Researcher: What is the target, and where does the binder sit?

Modeller: It is a putative rhamnosyl transferase from Roseobacteraceae, possibly just one domain of it. The site is mostly helical, with contributions from a strand and nearby loops. All structures and binding effects discussed here are computed, not measured.

Researcher: Here is the target sequence: MLTIYQTRYSFFHPSPGWRSSASKEKDALFDAGRLERRAYFFEKVTLQSLADQTDEDFILNVLASEDMPKPFANRLTEACKDILGDRAHIIFGASEAPPRVHFRSYRWEHHSSEKWCAQVVLDDDDAVSMDFNEKLKAEAKSVESLRSRGEKFGCISFANGLTALFRDETLELHRLNKPAINLGLAIVAPSKSRYNLFNISHNNVPRDRPTRVIYSQTPYYIRSLHDDNDSRGRYQEDAVSPDSMMKYFPFLKHIVTEWKVLEVPKNK

The starting binder is this nanobody: QLQLVESGGGLVQAGGSMRLSCAASRNFGLPPVGWHRQAPGKQRELVAKIIAGITYYADSVKGRFTISRDNTKNTVYLQMNSLKVEDTAVYYCAAEIATSTELYWGQGTQVTVSS

The predicted pose of the binder on its target:
């Protein structure tokens, strides 16, 4: 079973119909301050969480814009090479094609030697637990069995995870339980299947497709928030200490050296 | 491969100002950067850093020192105002590259504050 993680990285694909809107969207996407923040979280959270996997047998495909500013394109290339080596592949894609086309074409050309794969959505600022790939492969066997009964593909979702709120110089962690969250959402299908996660409504996955939702005692993902406009995360009553989560997410050991851990009183 | 070169150090009277510069040998997308210092007989300590566009300062320098970055010149600055004799140290520029555990260091620049 091949596992393929798929990450969009500042990829520009214009909204239909508006040239002036498209130009402004592209300029905002390539703002240097924004690109600096994306690079930091991608390197220190996303890539590092994949480097920490107990099952190291996976592929990461990163879709970036072909016209991304060179310093940031070079940084992306070096980070992927340094952290994941040959497991990471970068698609510098033309803006005219949507993500589903880029990821499918690349998989068909480069990753179709295996009969079966699990395609996984992972945003460029999110993380997976150190045992995520191992657990995903184990669960994918049961979804493959459902496909042998005439299903075209099966989906796997991990409901239990964390939200990490990065605000100013502080970090907060909170528990999150969200079935069919699009973080770590996986499709189990033939490697040459036309289906991928970018042509399926993620909100409708449990109703529309055979889906195995994993309800666990341990967290399997971290969703990162680092925009100034999300104040609700600061006051969630299910706060946890980063120290208590380092056994699931070893990369947090470095993160807490760079961010002040904001302590929220726990219920006793 | 990556080289960081500090400049701008020297002798300054207490109460004075000085600006340090750190030039990177190549552009690689504004990584986390910072300034550290080591006074004689003391351990190296963080002075200021920029991470993900957010600045941090040691308590001993807040309000007196300002870290900044010129994205077009691959250069990081430390503006030091209201200098004290206690600020006397070798100042090092550091950059954090893709790996979370490895820092690239400059060779350092001496700052001496006379009373």

Numbering runs sequentially along each chain, with no antibody scheme. What does I54R do in the binder's CDR2 loop?

Modeller: I54 rests against target D168 and W259. Arginine here is predicted to be very harmful. The variant has no reliable pose, so contacts cannot explain the result, though losing the isoleucine's packing may contribute. The starting design remains the current lead.

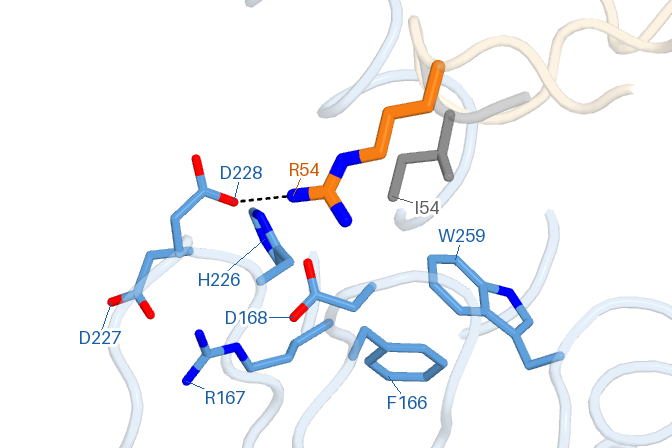
I54R near target D168 and W259, with the old side chain gray, the new one orange and target residues blue. Dashes in these pictures mark polar contacts in a single prediction; the text counts only contacts that most of the models share.

Researcher: What about A98E, in CDR3?

Modeller: A98 touches target A79, and its backbone hydrogen-bonds to target K44. The substitution is expected to hurt badly and is dropped. Again the pose is uncertain, so I can only infer that a long, charged side chain fits poorly where a methyl group sits.

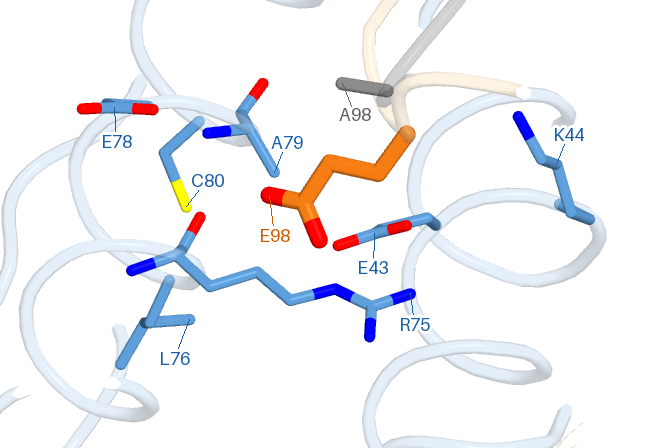
A98E laid onto the earlier design's pose, near target E43, K44 and A79.

Researcher: And T99S, next door?

Modeller: T99 only grazes target K44. Serine is predicted to be helpful, making this variant the current lead. S99 lies against target D82 and hydrogen-bonds to it. Removing threonine's methyl group may let the hydroxyl approach that carboxylate.

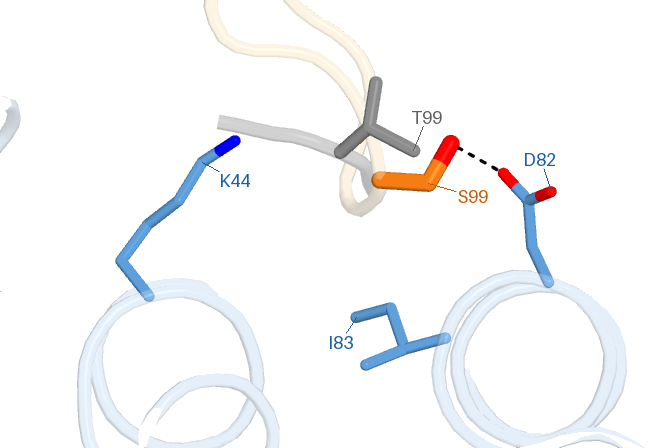
T99S with target K44, D82 and I83.

Researcher: How do P32Y in CDR1 and E96S in CDR3 fare together?

Modeller: P32 contacts target Y40. E96 lies against target K44 in a salt bridge and hydrogen-bonds to target H254, but sits near the like charge of target E258. The pair is expected to help, and both are carried forward.

Y32 now leans on target E258, while S96 hydrogen-bonds to target K44 and E258. Binder R26 gains a salt bridge to target D82, and binder P31 meets target Y40 and K44, although binder N27, G29 and L30 lose contacts. Trading repulsion for a hydrogen bond plausibly contributes, but neither substitution can be credited alone.

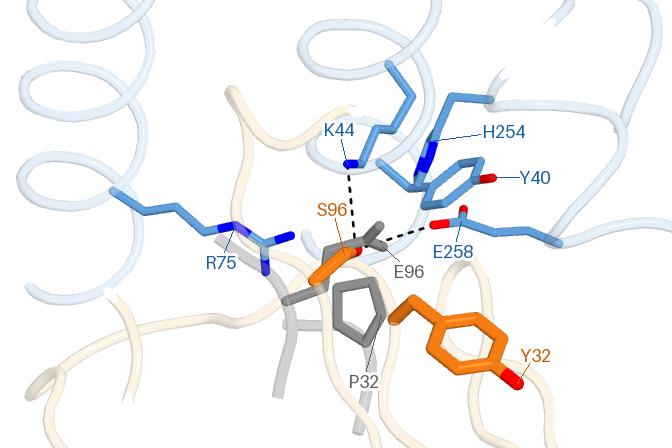
P32Y and E96S with target Y40, K44, H254 and E258.

Researcher: What does I54R do on this background?

Modeller: In the current lead, I54 has no consistent target contact. This time arginine is predicted to be helpful, and it is kept. R54 lies against target R37 despite their shared positive charge, and binder A52 gains contact with target W259. Arginines can stack their flat ends, which may offset repulsion. The reversal probably reflects context, since the isoleucine no longer has packing to lose.

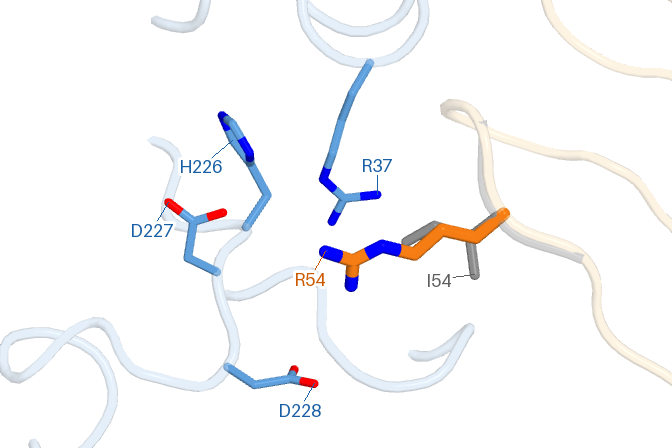
I54R with target R37, H226 and D228.

Researcher: What about L30I, in CDR1?

Modeller: L30 just brushes target R75. Its isomer is expected to hurt, so leucine stays. I30 makes only glancing contact with target E36 and R75, while hydrogen bonds disappear from binder S100 to target K44 and from binder E102 to target H254. Branching nearer the backbone may shift the loops, but the local contacts explain little.

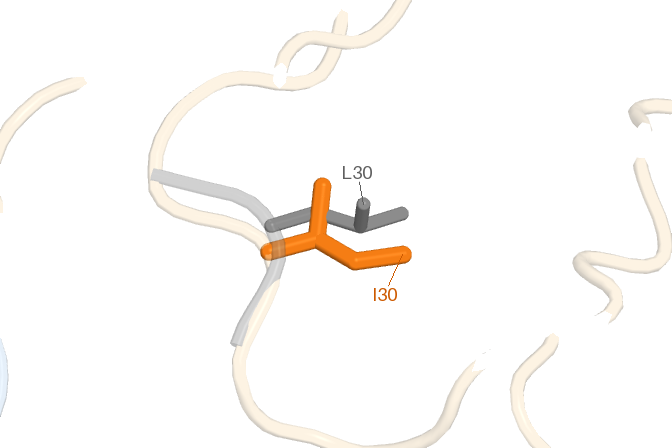
L30I, with no target residue near enough to draw.

Researcher: And I51W, in CDR2?

Modeller: I51 nestles against target Y40, E258 and W259. Tryptophan is predicted to be harmful and is not adopted. It keeps those partners, reaches target E169 and hydrogen-bonds to E258. However, binder Y32 and K49 lose their contacts with target E258, and binder A52 leaves target F41. The large ring seems to gain contacts at its neighbours' expense.

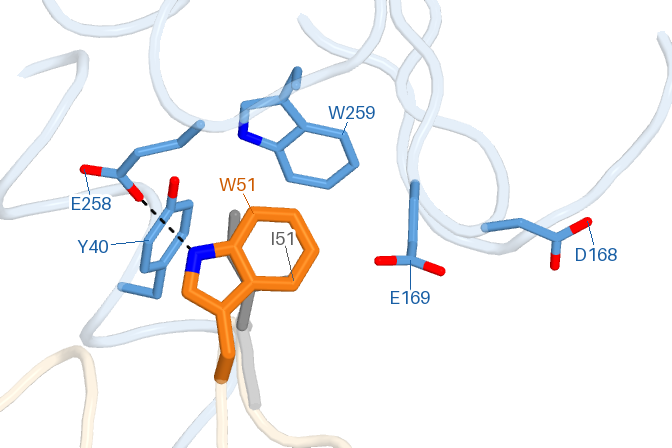
I51W with target Y40, E169, E258 and W259.

Researcher: How does A98V fare in CDR3?

Modeller: A98 now sits against target E43 and A79, with a backbone hydrogen bond to target Q48. Valine is expected to hurt severely, so alanine remains. V98 touches target E43 and I83 but loses A79 and Q48, and binder S100 and E102 lose their hydrogen bonds. Together with the glutamate variant, this suggests room for only a small side chain.

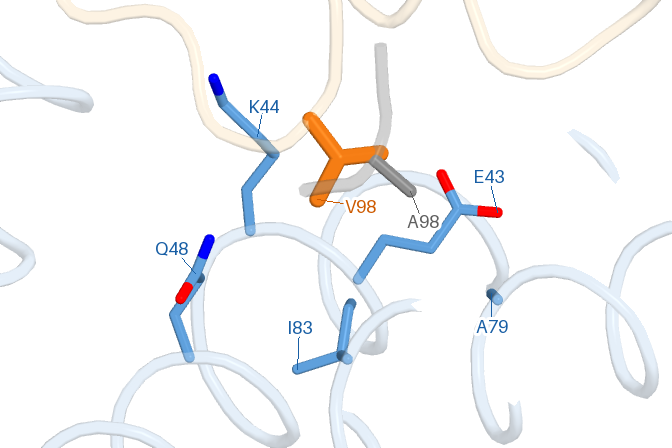
A98V with target E43, Q48, A79 and I83.

Researcher: What does P31L do in CDR1?

Modeller: P31 rests on target Y40 and K44. This variant is predicted to be harmful, leaving the current lead unchanged. Leucine keeps both contacts and adds target E43. Despite some new packing elsewhere, binder R26 loses its salt bridge, binder F28 leaves target R75, and binder K49 loses its hydrogen bond to target E258. Proline's rigidity probably helps position the loop.

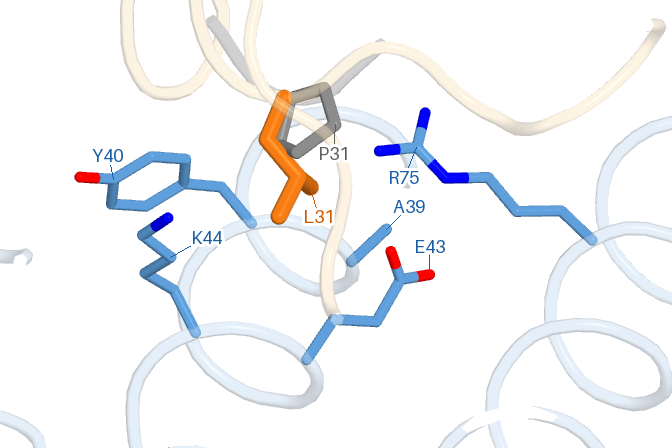
P31L with target Y40, E43, K44 and R75.

Researcher: And Y56M, in CDR2?

Modeller: Y56 lies across target D168 and E169. Methionine is expected to hurt and is set aside. M56 contacts target E169 and W259, while binder R54 trades target R37 for W259 and the D168 backbone. Hydrogen bonds from binder S96 to target E258 and binder I97 to target K44 vanish. A flexible chain may brace this edge less well than a flat ring.

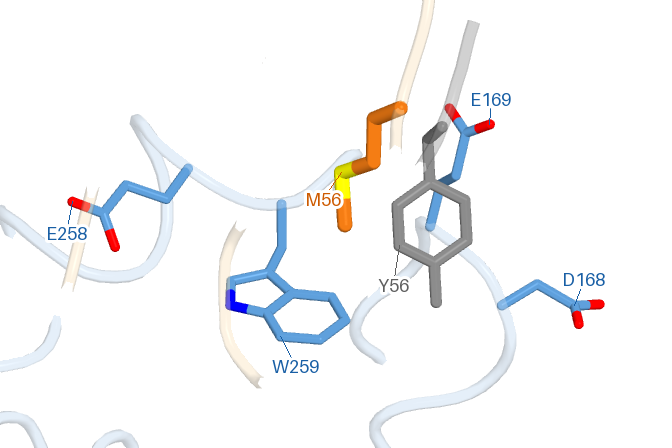
Y56M with target D168, E169 and W259.

Researcher: What about S96T, in CDR3?

Modeller: S96 links target K44 and E258 through hydrogen bonds. Threonine is predicted to be very harmful, so serine stays. T96 scarcely reaches either partner, and binder I97, S100 and E102 also lose hydrogen bonds. The added methyl group probably keeps the hydroxyl out of position and unsettles the loop.

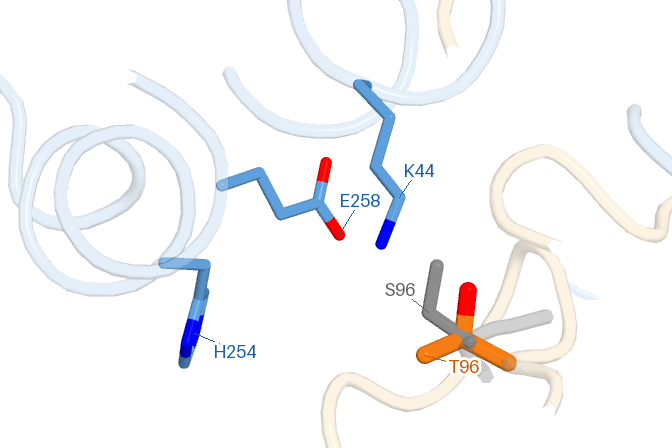
S96T with target K44, H254 and E258.

Researcher: How does Y32E fare in CDR1?

Modeller: Y32 leans on target E258. The substitution is expected to hurt greatly and is discarded. E32 puts a negative charge beside that target glutamate, making repulsion the likely cause. Some contacts form elsewhere, but binder K49 loses its hydrogen bond to target E258, binder S96 its bond to target K44, and binder A98 its contact with target A79.

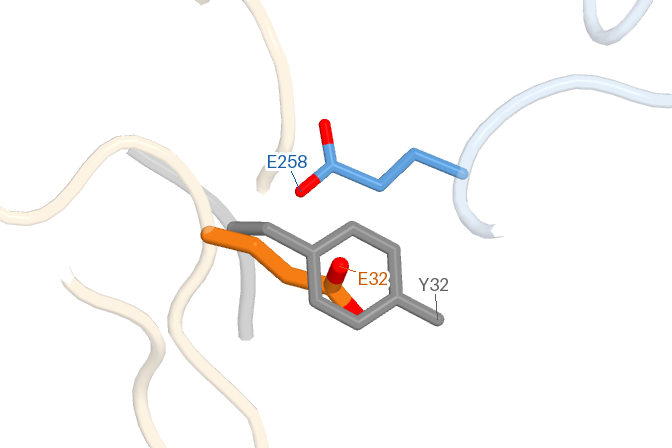
Y32E with target E258.

Researcher: And I97Q, in CDR3?

Modeller: I97 hydrogen-bonds to target K44 through its backbone. Glutamine is predicted to be harmless but brings no clear gain, so the current lead stands. Q97 keeps that bond, although binder A98 leaves target A79 and binder S100 loses its bond to target K44. The tolerance presumably arises because the backbone makes the contact.

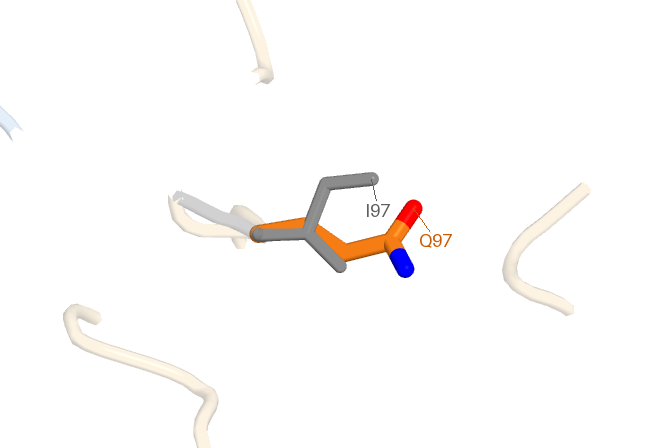
I97Q, with no target residue close enough to show.

Researcher: What does A52L do in CDR2?

Modeller: A52 tucks against target Y40, F41 and W259, with a backbone hydrogen bond to target R37. Leucine is predicted to be strongly harmful and is not kept. It touches the same residues, but the hydrogen bond goes, as do binder R69's salt bridge to target E36 and binder T101's bond to target H254. Although aromatic surroundings suit hydrophobic groups, leucine's bulk may wedge the surfaces apart.

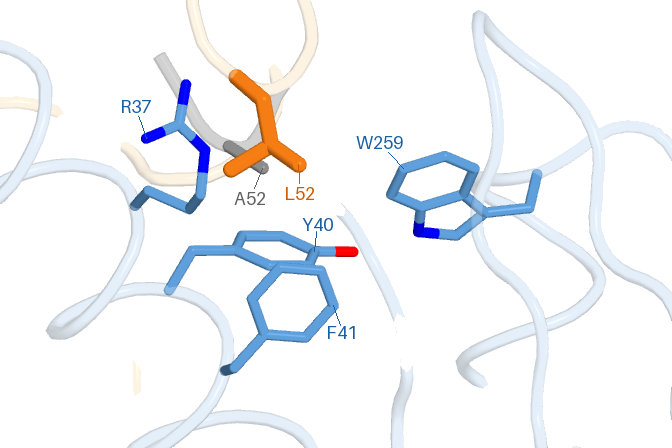
A52L with target R37, Y40, F41 and W259.

Researcher: And Y56N, in the same loop?

Modeller: Y56 still covers target D168 and E169. Asparagine is expected to hurt substantially, so tyrosine remains. N56 retains only target E169, while binder F28, I97 and A98 lose contacts with target R75, K44 and A79, respectively. As with methionine, the missing ring is a plausible cause, and a short polar group may replace it even less well.

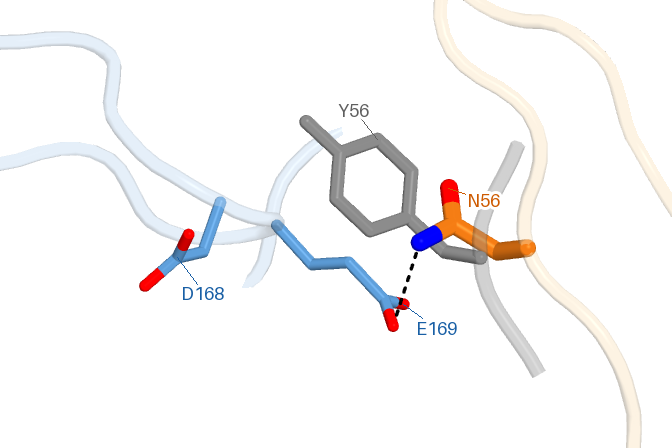
Y56N with target D168 and E169.

Researcher: Which design comes out best overall?

Modeller: The variant carrying P32Y, I54R, E96S and T99S, which is predicted to bind far better than the start and has a confidently modelled interface. Its sequence is: QLQLVESGGGLVQAGGSMRLSCAASRNFGLPYVGWHRQAPGKQRELVAKIIAGRTYYADSVKGRFTISRDNTKNTVYLQMNSLKVEDTAVYYCAASIASSTELYWGQGTQVTVSS

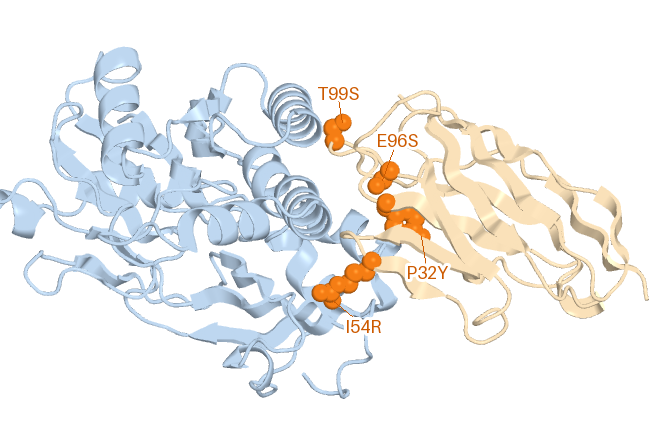
The whole final complex, with the target pale blue, the binder pale orange and side chains that differ from the start as orange spheres.

Researcher: So what does this target want from a binder?

Modeller: The predictions favor small side chains where the fit appears close: alanine at binder position 52 against target Y40, F41 and W259, alanine at 98 against target E43 and A79, and serine at 96 between target K44 and E258. Around these, they favor the binder's P31 and I51 on target Y40, Y32 on target E258, and Y56 on target D168 and E169. CDR3 hydrogen bonds to target K44 and H254 add support, as do salt bridges from binder R26 and R69 to target D82 and E36.

In the binder, leucine is preferred at 30 and serine at 99, though neither is a main contact in the final model. Arginine at 54 is favored only on the later background, and 97 tolerates glutamine. The predictions argue against extra bulk at 51, 52, 96 and 98, negative charge beside target E258, and giving up the rings at 31 and 56. They also suggest judging each substitution across the whole interface, because a new local contact can come with losses in other loops.